# A nanobody against bacterial single-stranded DNA-binding protein

The starting design was a 116-residue nanobody modelled against a bacterial single-stranded DNA-binding protein. All structures and effects on binding described here were computed predictions, not measurements.

Target sequence: MNNCINLTGRLVEDPEIKKISERARVCNFTLASQRDRKGEDGKYTADFIECVLLNTFADKFVTYARKGDLIQVIGRLETTISKKSEYSRKYYKVHCDKWYLLNSASGSEPQLTEEEAEK

Starting nanobody: QVQLQESGGGLVQPGGSLRLSCAASGDISRFDTMGWYRQSPGKQRELVATIFSDGVSGHVYSVKGRFTISRENAKNAWYLQMNSLKPEDTGVYYCHAVDKNRRRSWGQGTQVTVSS

Structure prediction before any mutation:
């Protein structure tokens, strides 16, 4: 069945990789997706949208993406129930298939680690 | 490295208000992001709100509509206005910032306690 989320937002905190088993890794992250209209104080606000990447996609994401970066993701919207919360909250997460770094916040180019290997 | 210092925490009754301040030792226009985190006893530190260098802000769902982040560049400070406080908001609140060189700064934390 059709279930596709295409989302662009700014990364709200540096991403971290977590190991969930011997070979499985996860990166849970949040994108701030700016709304088109201003709030009460005359400033734009953003929705915090929960996202997840797995395994090699997560590995690469945490290498390149940093707090403030503009990120596009493509994935599926899935429900998650947290066992850590005492509140009856249903979480919706975008389970990402792809991610794209659209604009680095630092102004420094990601000219880094993948070039350190010699030919 | 910029130093951050929180103030404005304290004991308050449910439904009450507090305003937290984060004072920076340097010019905050260098930061790409500024924000607030909180840590309840026995839990991991969690994001509460973020404001970006262009003034766009956002809040986690549990505080949206009750908390408002703001900043004053001239005073090298940003704030968290906390209204309609609930016991679940109890915790240590930390200010946090990331500069354009991806250097992170944390405050020491200020205690907020919401109870009768």
């Amino acid at each position: 069945m059709n279930n596709c989320i295409n989302l662009t937002g700014r990364l709200v905190e540096d991403p971290e990789i977590k190991k969930i088993s011997e070979r499985a890794r996860v990166c849970n992250f949040t994108l701030a997706s700016q709304r088109d209209r201003k709030g009460e104080d005359g400033k734009y606000t953003a929705d915090f949208i929960e996202c997840v990447l797995l395994n090699t996609f997560a590995d690469k994401f945490v290498t390149y993406a940093r707090k403030g970066d503009l990120i596009q993701v493509i994935g599926r919207l899935e429900t998650t129930i947290s066992k850590k919360s005492e509140y009856s909250r249903k979480y919706y997460k975008v389970h990402c298939d792809k991610w794209y770094l659209l604009n680095s916040a630092s102004g420094s180019e990601p000219q880094l680690t993948e070039e350190e290997a010699e030919k | 490295q910029v130093q951050l210092q929180e103030s404005g925490g304290g004991l308050v009754q449910p439904g009450g208000s507090l305003r937290l301040s984060c004072a920076a030792s340097g010019d905050i226009s260098r930061f790409d992001t500024m924000g607030w985190y909180r840590q309840s006893p026995g839990k991991q530190r969690e994001l509460v709100a973020t404001i970006f260098s262009d003034g766009v802000s956002g809040h986690v769902y549990s505080v949206k509509g009750r908390f408002t982040i703001s900043r004053e560049n001239a005073k090298n400070a940003w704030y968290l206005q906390m209204n309609s406080l609930k016991p679940e908001d109890t915790g240590v609140y930390y200010c946090h910032a990331v500069d354009k060189n991806r250097r992170r700064s944390w405050g020491q934390g200020t205690q907020v306690t919401v109870s009768s």

Numbering runs sequentially along each chain, without an antibody scheme.

The nanobody's CDR2 lay against the target's strands: Phe52 packed on target Arg10 and Ala32, Asp54 paired with target Arg10, and Ser57 made backbone hydrogen bonds to target Tyr44 and Ala46. Framework residues Leu47 and Val60 covered target Phe48. Binder Thr33 in CDR1 and His96 and Val98 in CDR3 surrounded target Lys67.

Each variant changed the binder and was compared with its parent, the best design up to that point.

## The Lys67 loop and the Arg10 patch

The predicted annotation for Thr33→Ser/Arg102→Phe was affinity-reducing. Binder Thr33 had packed on target Lys67, while Arg102 had formed a salt bridge with target Asp69 and a hydrogen bond with target Ser104. Serine lacks threonine's methyl group and phenylalanine cannot make those polar bonds, so either change may have contributed. The variant had no reliable pose.

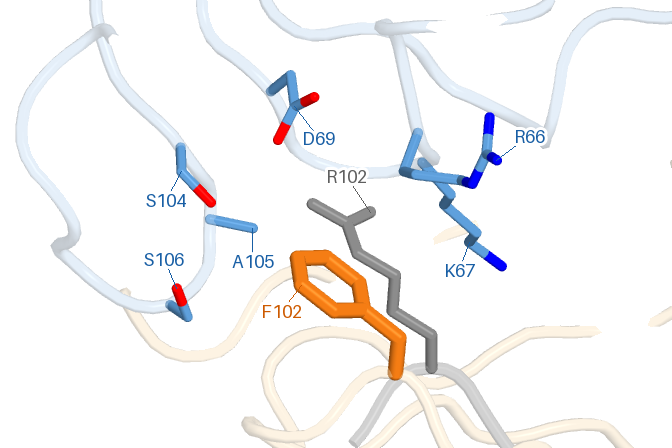
Arg102→Phe near target Arg66, Asp69 and Ser104, with the old side chain gray, the new one orange and target residues blue. Here and below, any dashes link polar atoms that lie close in one sampled model; a bond that most other predictions lack is treated as absent in the text.

In terms of predicted binding, Phe52→Glu made the binder far inferior to the parent. No dependable pose emerged. Although glutamate might seem a good partner for target Arg10, the ring's packing on that residue and target Ala32 was apparently worth more.

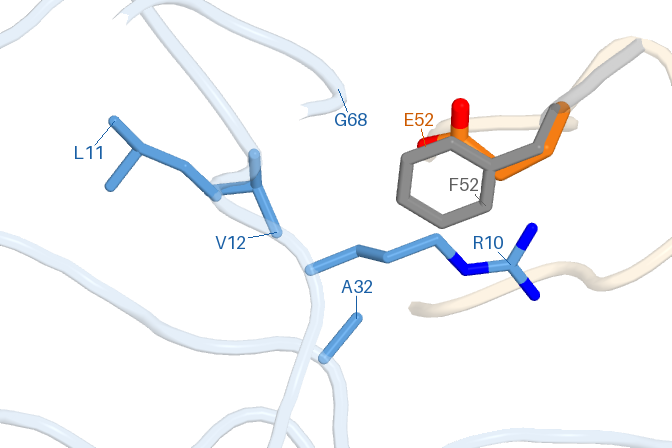
Phe52→Glu laid onto the parent's pose, near target Arg10, Val12 and Ala32.

Given His96→Glu, the model expected greatly improved binding. The histidine had hydrogen-bonded to and packed on target Lys67; glutamate formed a salt bridge with it, and the complementary charge probably drove the gain. Binder Tyr37 also gained a hydrogen bond to that lysine, Val56 packed on target Thr45, and Arg104 paired with target Glu13. This variant became the parent.

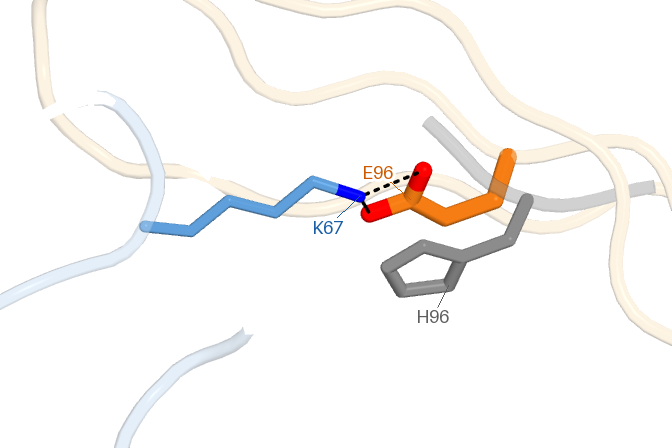
His96→Glu beside target Lys67.

## CDR2 along the target's strands

Val56→Ser/Ser57→Thr was annotated as strongly affinity-reducing in the prediction. Binder Val56 had packed on target Gln34, Tyr44 and Thr45, whereas serine only grazed target Arg10 and Gln34. Thr57 lost the backbone hydrogen bond to target Ala46. New contacts elsewhere evidently did not compensate for the loosened CDR2 edge.

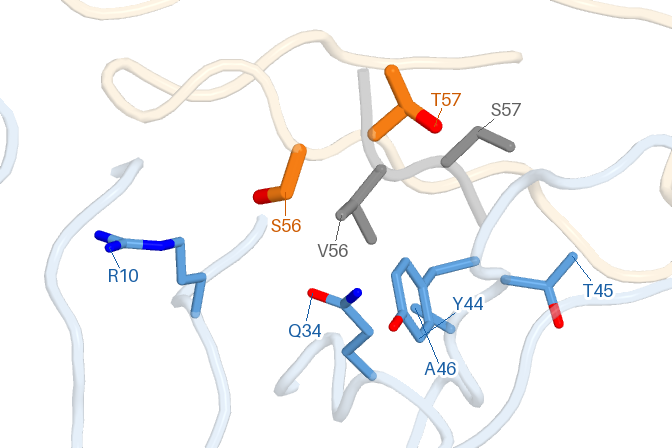
Val56→Ser/Ser57→Thr near target Gln34, Tyr44, Thr45 and Ala46.

For target binding, Phe52→Trp/Arg104→Phe presumably left the design inferior to the parent, according to the model. Tryptophan kept the old ring's contacts and added target Val12 and Phe48. Phe104 packed on target Lys67 but gave up the salt bridge to target Glu13. That lost bridge or the larger ring could have been responsible; more contact did not guarantee a better prediction.

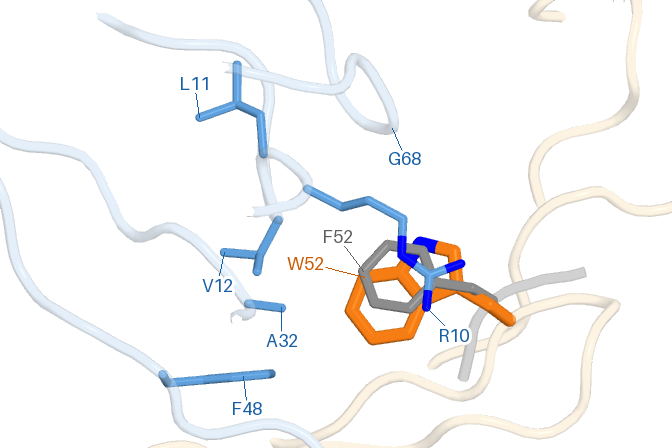
Phe52→Trp among target Arg10, Val12, Ala32 and Phe48.

With Phe52→Gln/Val56→Gln, expected binding was greatly diminished. Two hydrophobic side chains that had packed on the target became flexible and polar, which plausibly explains why the model found no convincing pose.

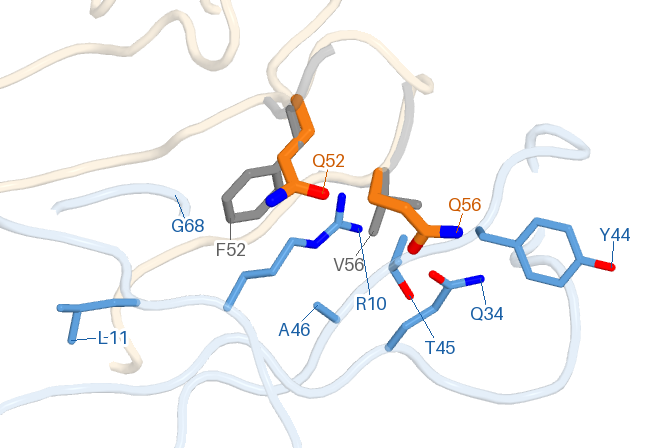
Phe52→Gln/Val56→Gln laid onto the parent's pose, near target Arg10, Gln34 and Tyr44.

The computed annotation for Gly58→Ile was strongly affinity-reducing. The glycine had only brushed target Ala46 and Phe48, yet the variant could not be placed reliably. There may have been no room for a side chain, or the backbone may have needed glycine's flexibility.

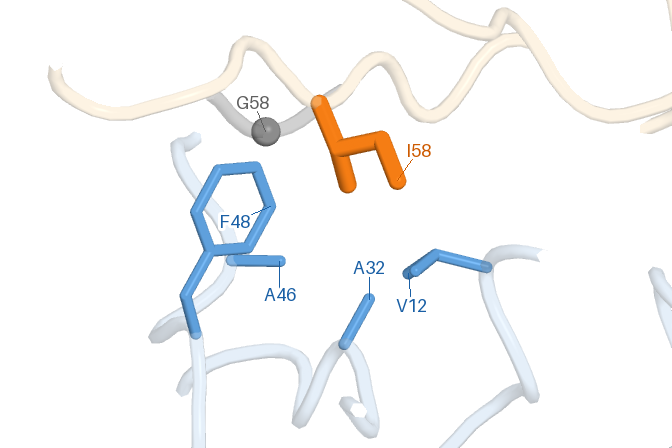
Gly58→Ile near target Val12, Ala46 and Phe48.

As a modelled binder, Val56→Pro/Arg104→Gln fell far below the parent. The pose shifted, leaving Pro56 without lasting target contact and Gln104 merely grazing target Asp14. Binder Ser57 lost its backbone bond to target Ala46, and both Tyr37 and position 104 lost their hold on target Glu13. Proline restricts the backbone and may have distorted CDR2, although the lost charge could also have mattered.

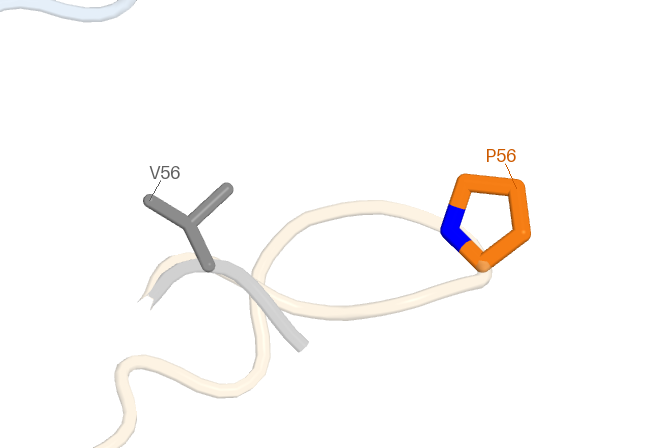
Val56→Pro, with the parent laid onto the new pose and no target residue close enough to draw.

Given Thr50→Tyr/Asp54→Ser, the model expected much weaker binding. It settled on no clear pose. Serine removed the charge that had paired with target Arg10, while tyrosine put a bulky ring where threonine had lightly touched target Val12, Phe48 and Lys67. Either could have been the cause.

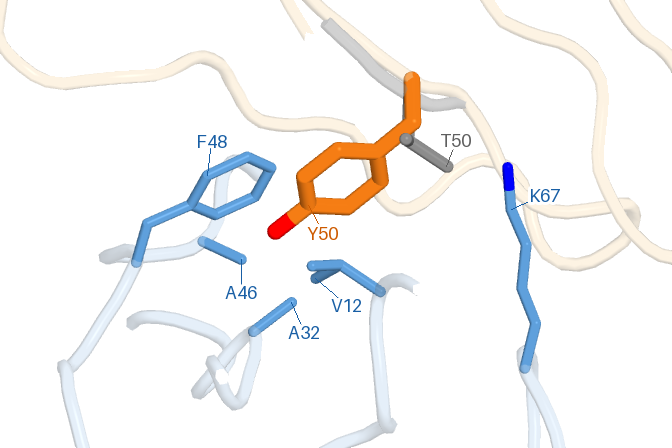
Thr50→Tyr laid onto the parent's pose, near target Val12, Phe48 and Lys67.

## Around target Lys67 and Phe48

Glu96→Gln earned a predicted annotation of affinity-reducing. The salt bridge to target Lys67 became a hydrogen bond, and binder Arg104 lost its pairing with target Glu13. Because glutamine is nearly the same shape as glutamate, this variant pointed to the value of the charge itself.

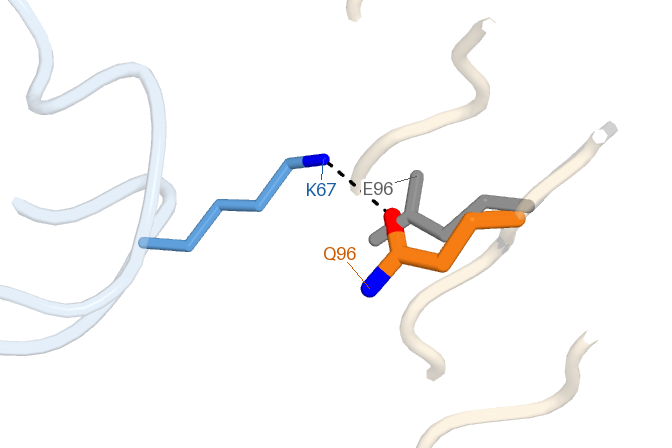
Glu96→Gln beside target Lys67.

In predicted binding, Thr50→Met/His59→Ile made the design superior to the parent. Methionine packed on target Val12 and Phe48, which threonine had scarcely reached, while position 59 remained marginal. A flexible hydrophobic chain filling that gap is the likelier explanation, though neither change was tested alone. Both were carried into the new parent.

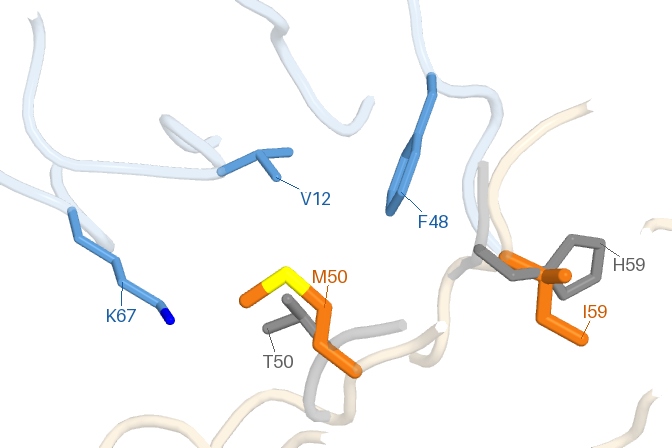
Thr50→Met/His59→Ile near target Val12, Phe48 and Lys67.

## The CDR2 core and its CDR3 partners

With Phe52→Leu/Arg102→Phe, the model expected sharply diminished binding. No reliable pose remained. Leucine kept hydrophobicity but lacked the flat ring that had lain on target Arg10, and Phe102 could not reproduce arginine's bonds to target Asp69, Ser104 and the Lys67 backbone.

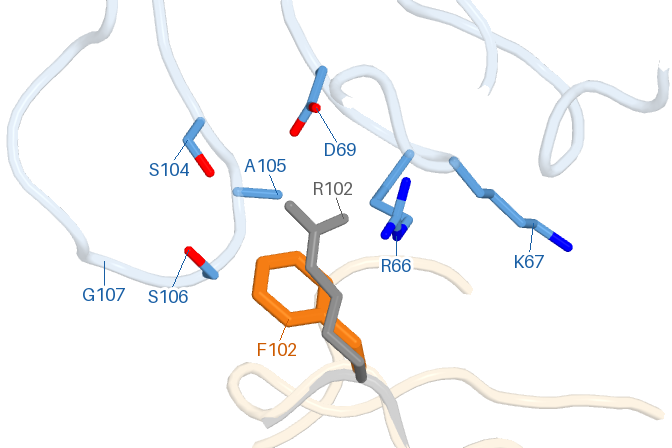
Arg102→Phe laid onto the parent's pose, near target Arg66, Asp69 and Ser104.

The prediction marked Gly58→Met as strongly affinity-reducing. Like isoleucine, methionine left the pose uncertain. Since it is unbranched and flexible, the trouble beside target Ala46 and Phe48 probably went beyond isoleucine's branching.

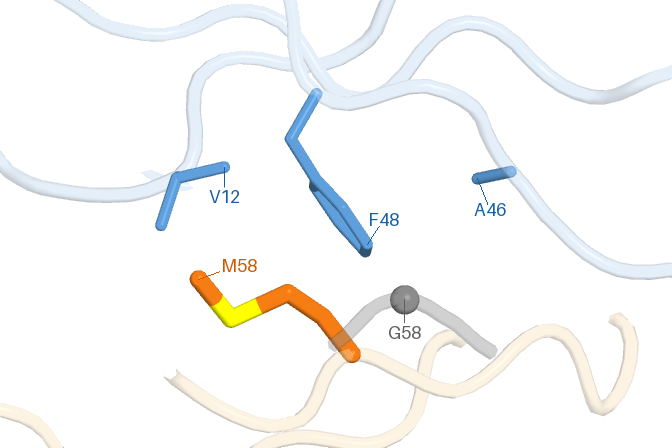
Gly58→Met near target Val12, Ala46 and Phe48.

Phe52→Ile/Glu96→Leu presumably made the binder far inferior to the parent in predicted affinity. It removed both the ring on target Arg10 and the charge facing target Lys67, and yielded no trustworthy pose. Each position had already proved sensitive alone.

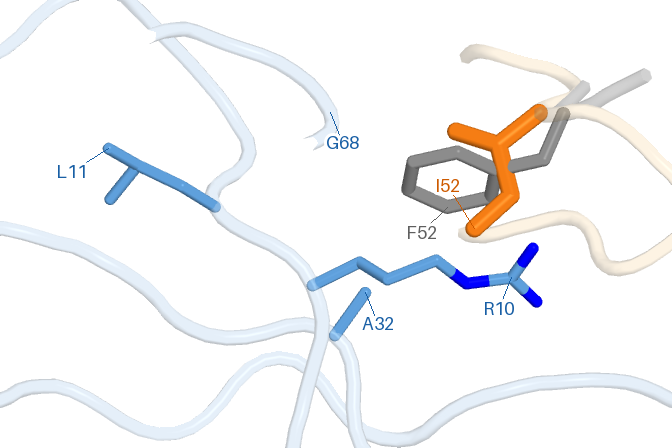
Phe52→Ile laid onto the parent's pose, near target Arg10 and Ala32.

Given Phe52→Ser, expected binding was much reduced. The pose was again unresolved. Serine introduced no charge, so lost packing on target Arg10 and Ala32 is a reasonable explanation for both this result and the glutamate one.

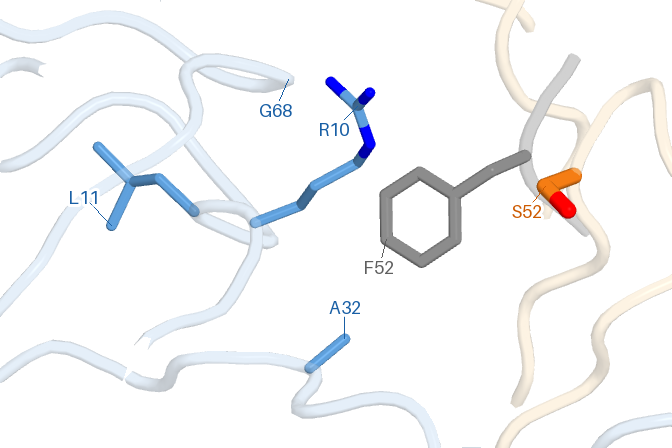
Phe52→Ser near target Arg10, Ala32 and Gly68.

The modelled annotation for Asp54→Pro/Arg102→Leu was strongly affinity-reducing. The changes removed the charges pairing with target Arg10 and Asp69, and proline may also have bent CDR2. Without a credible pose, the contributions could not be separated.

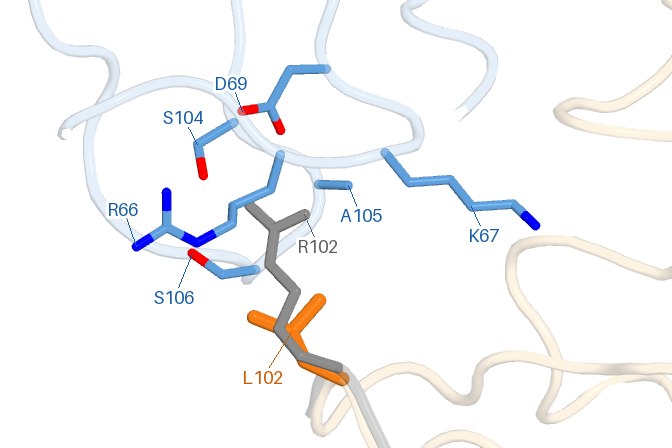
Arg102→Leu laid onto the parent's pose, near target Arg66, Asp69 and Ser104.

## The rim of the interface

For predicted binding, Ser57→Leu put the design on par with the parent. The backbone bonds to target Tyr44 and Ala46 survived, suggesting that this position worked mainly through its main chain. Leucine added packing on target Lys43, while binder Lys64 lost its salt bridge to target Asp47. The change was not retained.

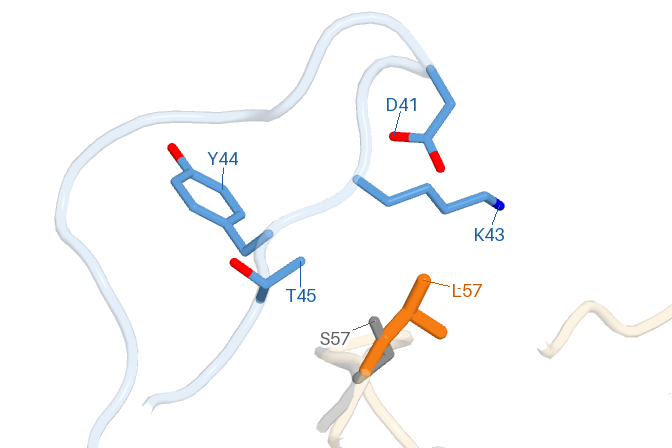
Ser57→Leu near target Lys43, Tyr44 and Thr45.

Given Asp32→Thr/Arg102→Tyr, the model expected improved binding. Thr32 packed on target Ala105, which aspartate had hardly touched. Tyr102 packed on target Arg66, Asp69 and Ser106 and hydrogen-bonded to target Asp69 and the Ala105 backbone. Its hydroxyl may have preserved polar bonding that phenylalanine and leucine could not offer, but position 102 was never changed alone. Both changes were kept.

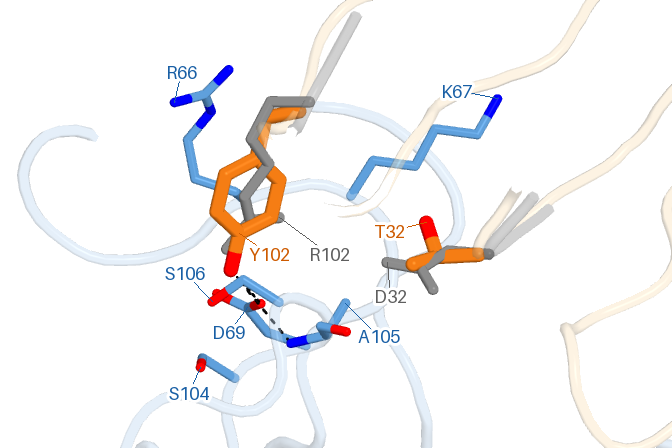
Asp32→Thr/Arg102→Tyr near target Arg66, Asp69, Ala105 and Ser106.

## What the target wants from a binder

The best design carried Asp32→Thr/Thr50→Met/His59→Ile/His96→Glu/Arg102→Tyr. It had a confidently modelled interface and far better predicted binding than the start.

Final nanobody: QVQLQESGGGLVQPGGSLRLSCAASGDISRFTTMGWYRQSPGKQRELVAMIFSDGVSGIVYSVKGRFTISRENAKNAWYLQMNSLKPEDTGVYYCEAVDKNYRRSWGQGTQVTVSS

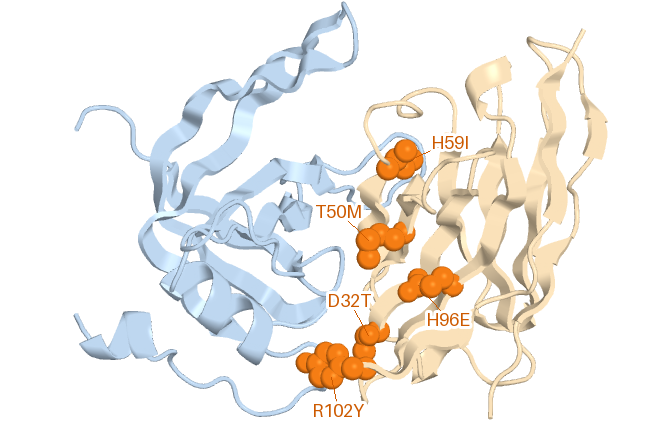
The final complex, with the target pale blue, the binder pale orange and the changed side chains as orange spheres.

The predictions most clearly favored three binder residues: a negatively charged Glu96 facing target Lys67, Phe52 packed on target Arg10 and Ala32, and Gly58 beside target Ala46 and Phe48.

On the less direct evidence of paired changes, they favored hydrophobic Met50 on target Val12 and Phe48, Val56 against target Gln34 and Tyr44, and Thr32 on target Ala105. They also favored a hydrogen-bonding Tyr102 at target Asp69, and keeping the salt bridges from binder Asp54 to target Arg10 and from binder Arg104 to target Glu13. Binder position 57 tolerated leucine with its backbone bonds intact.

The predictions argued against non-aromatic residues at binder position 52, bulk at 58 and a neutral residue at 96. More tentatively, they disfavored proline at 54 or 56 and a purely hydrophobic side chain at 102.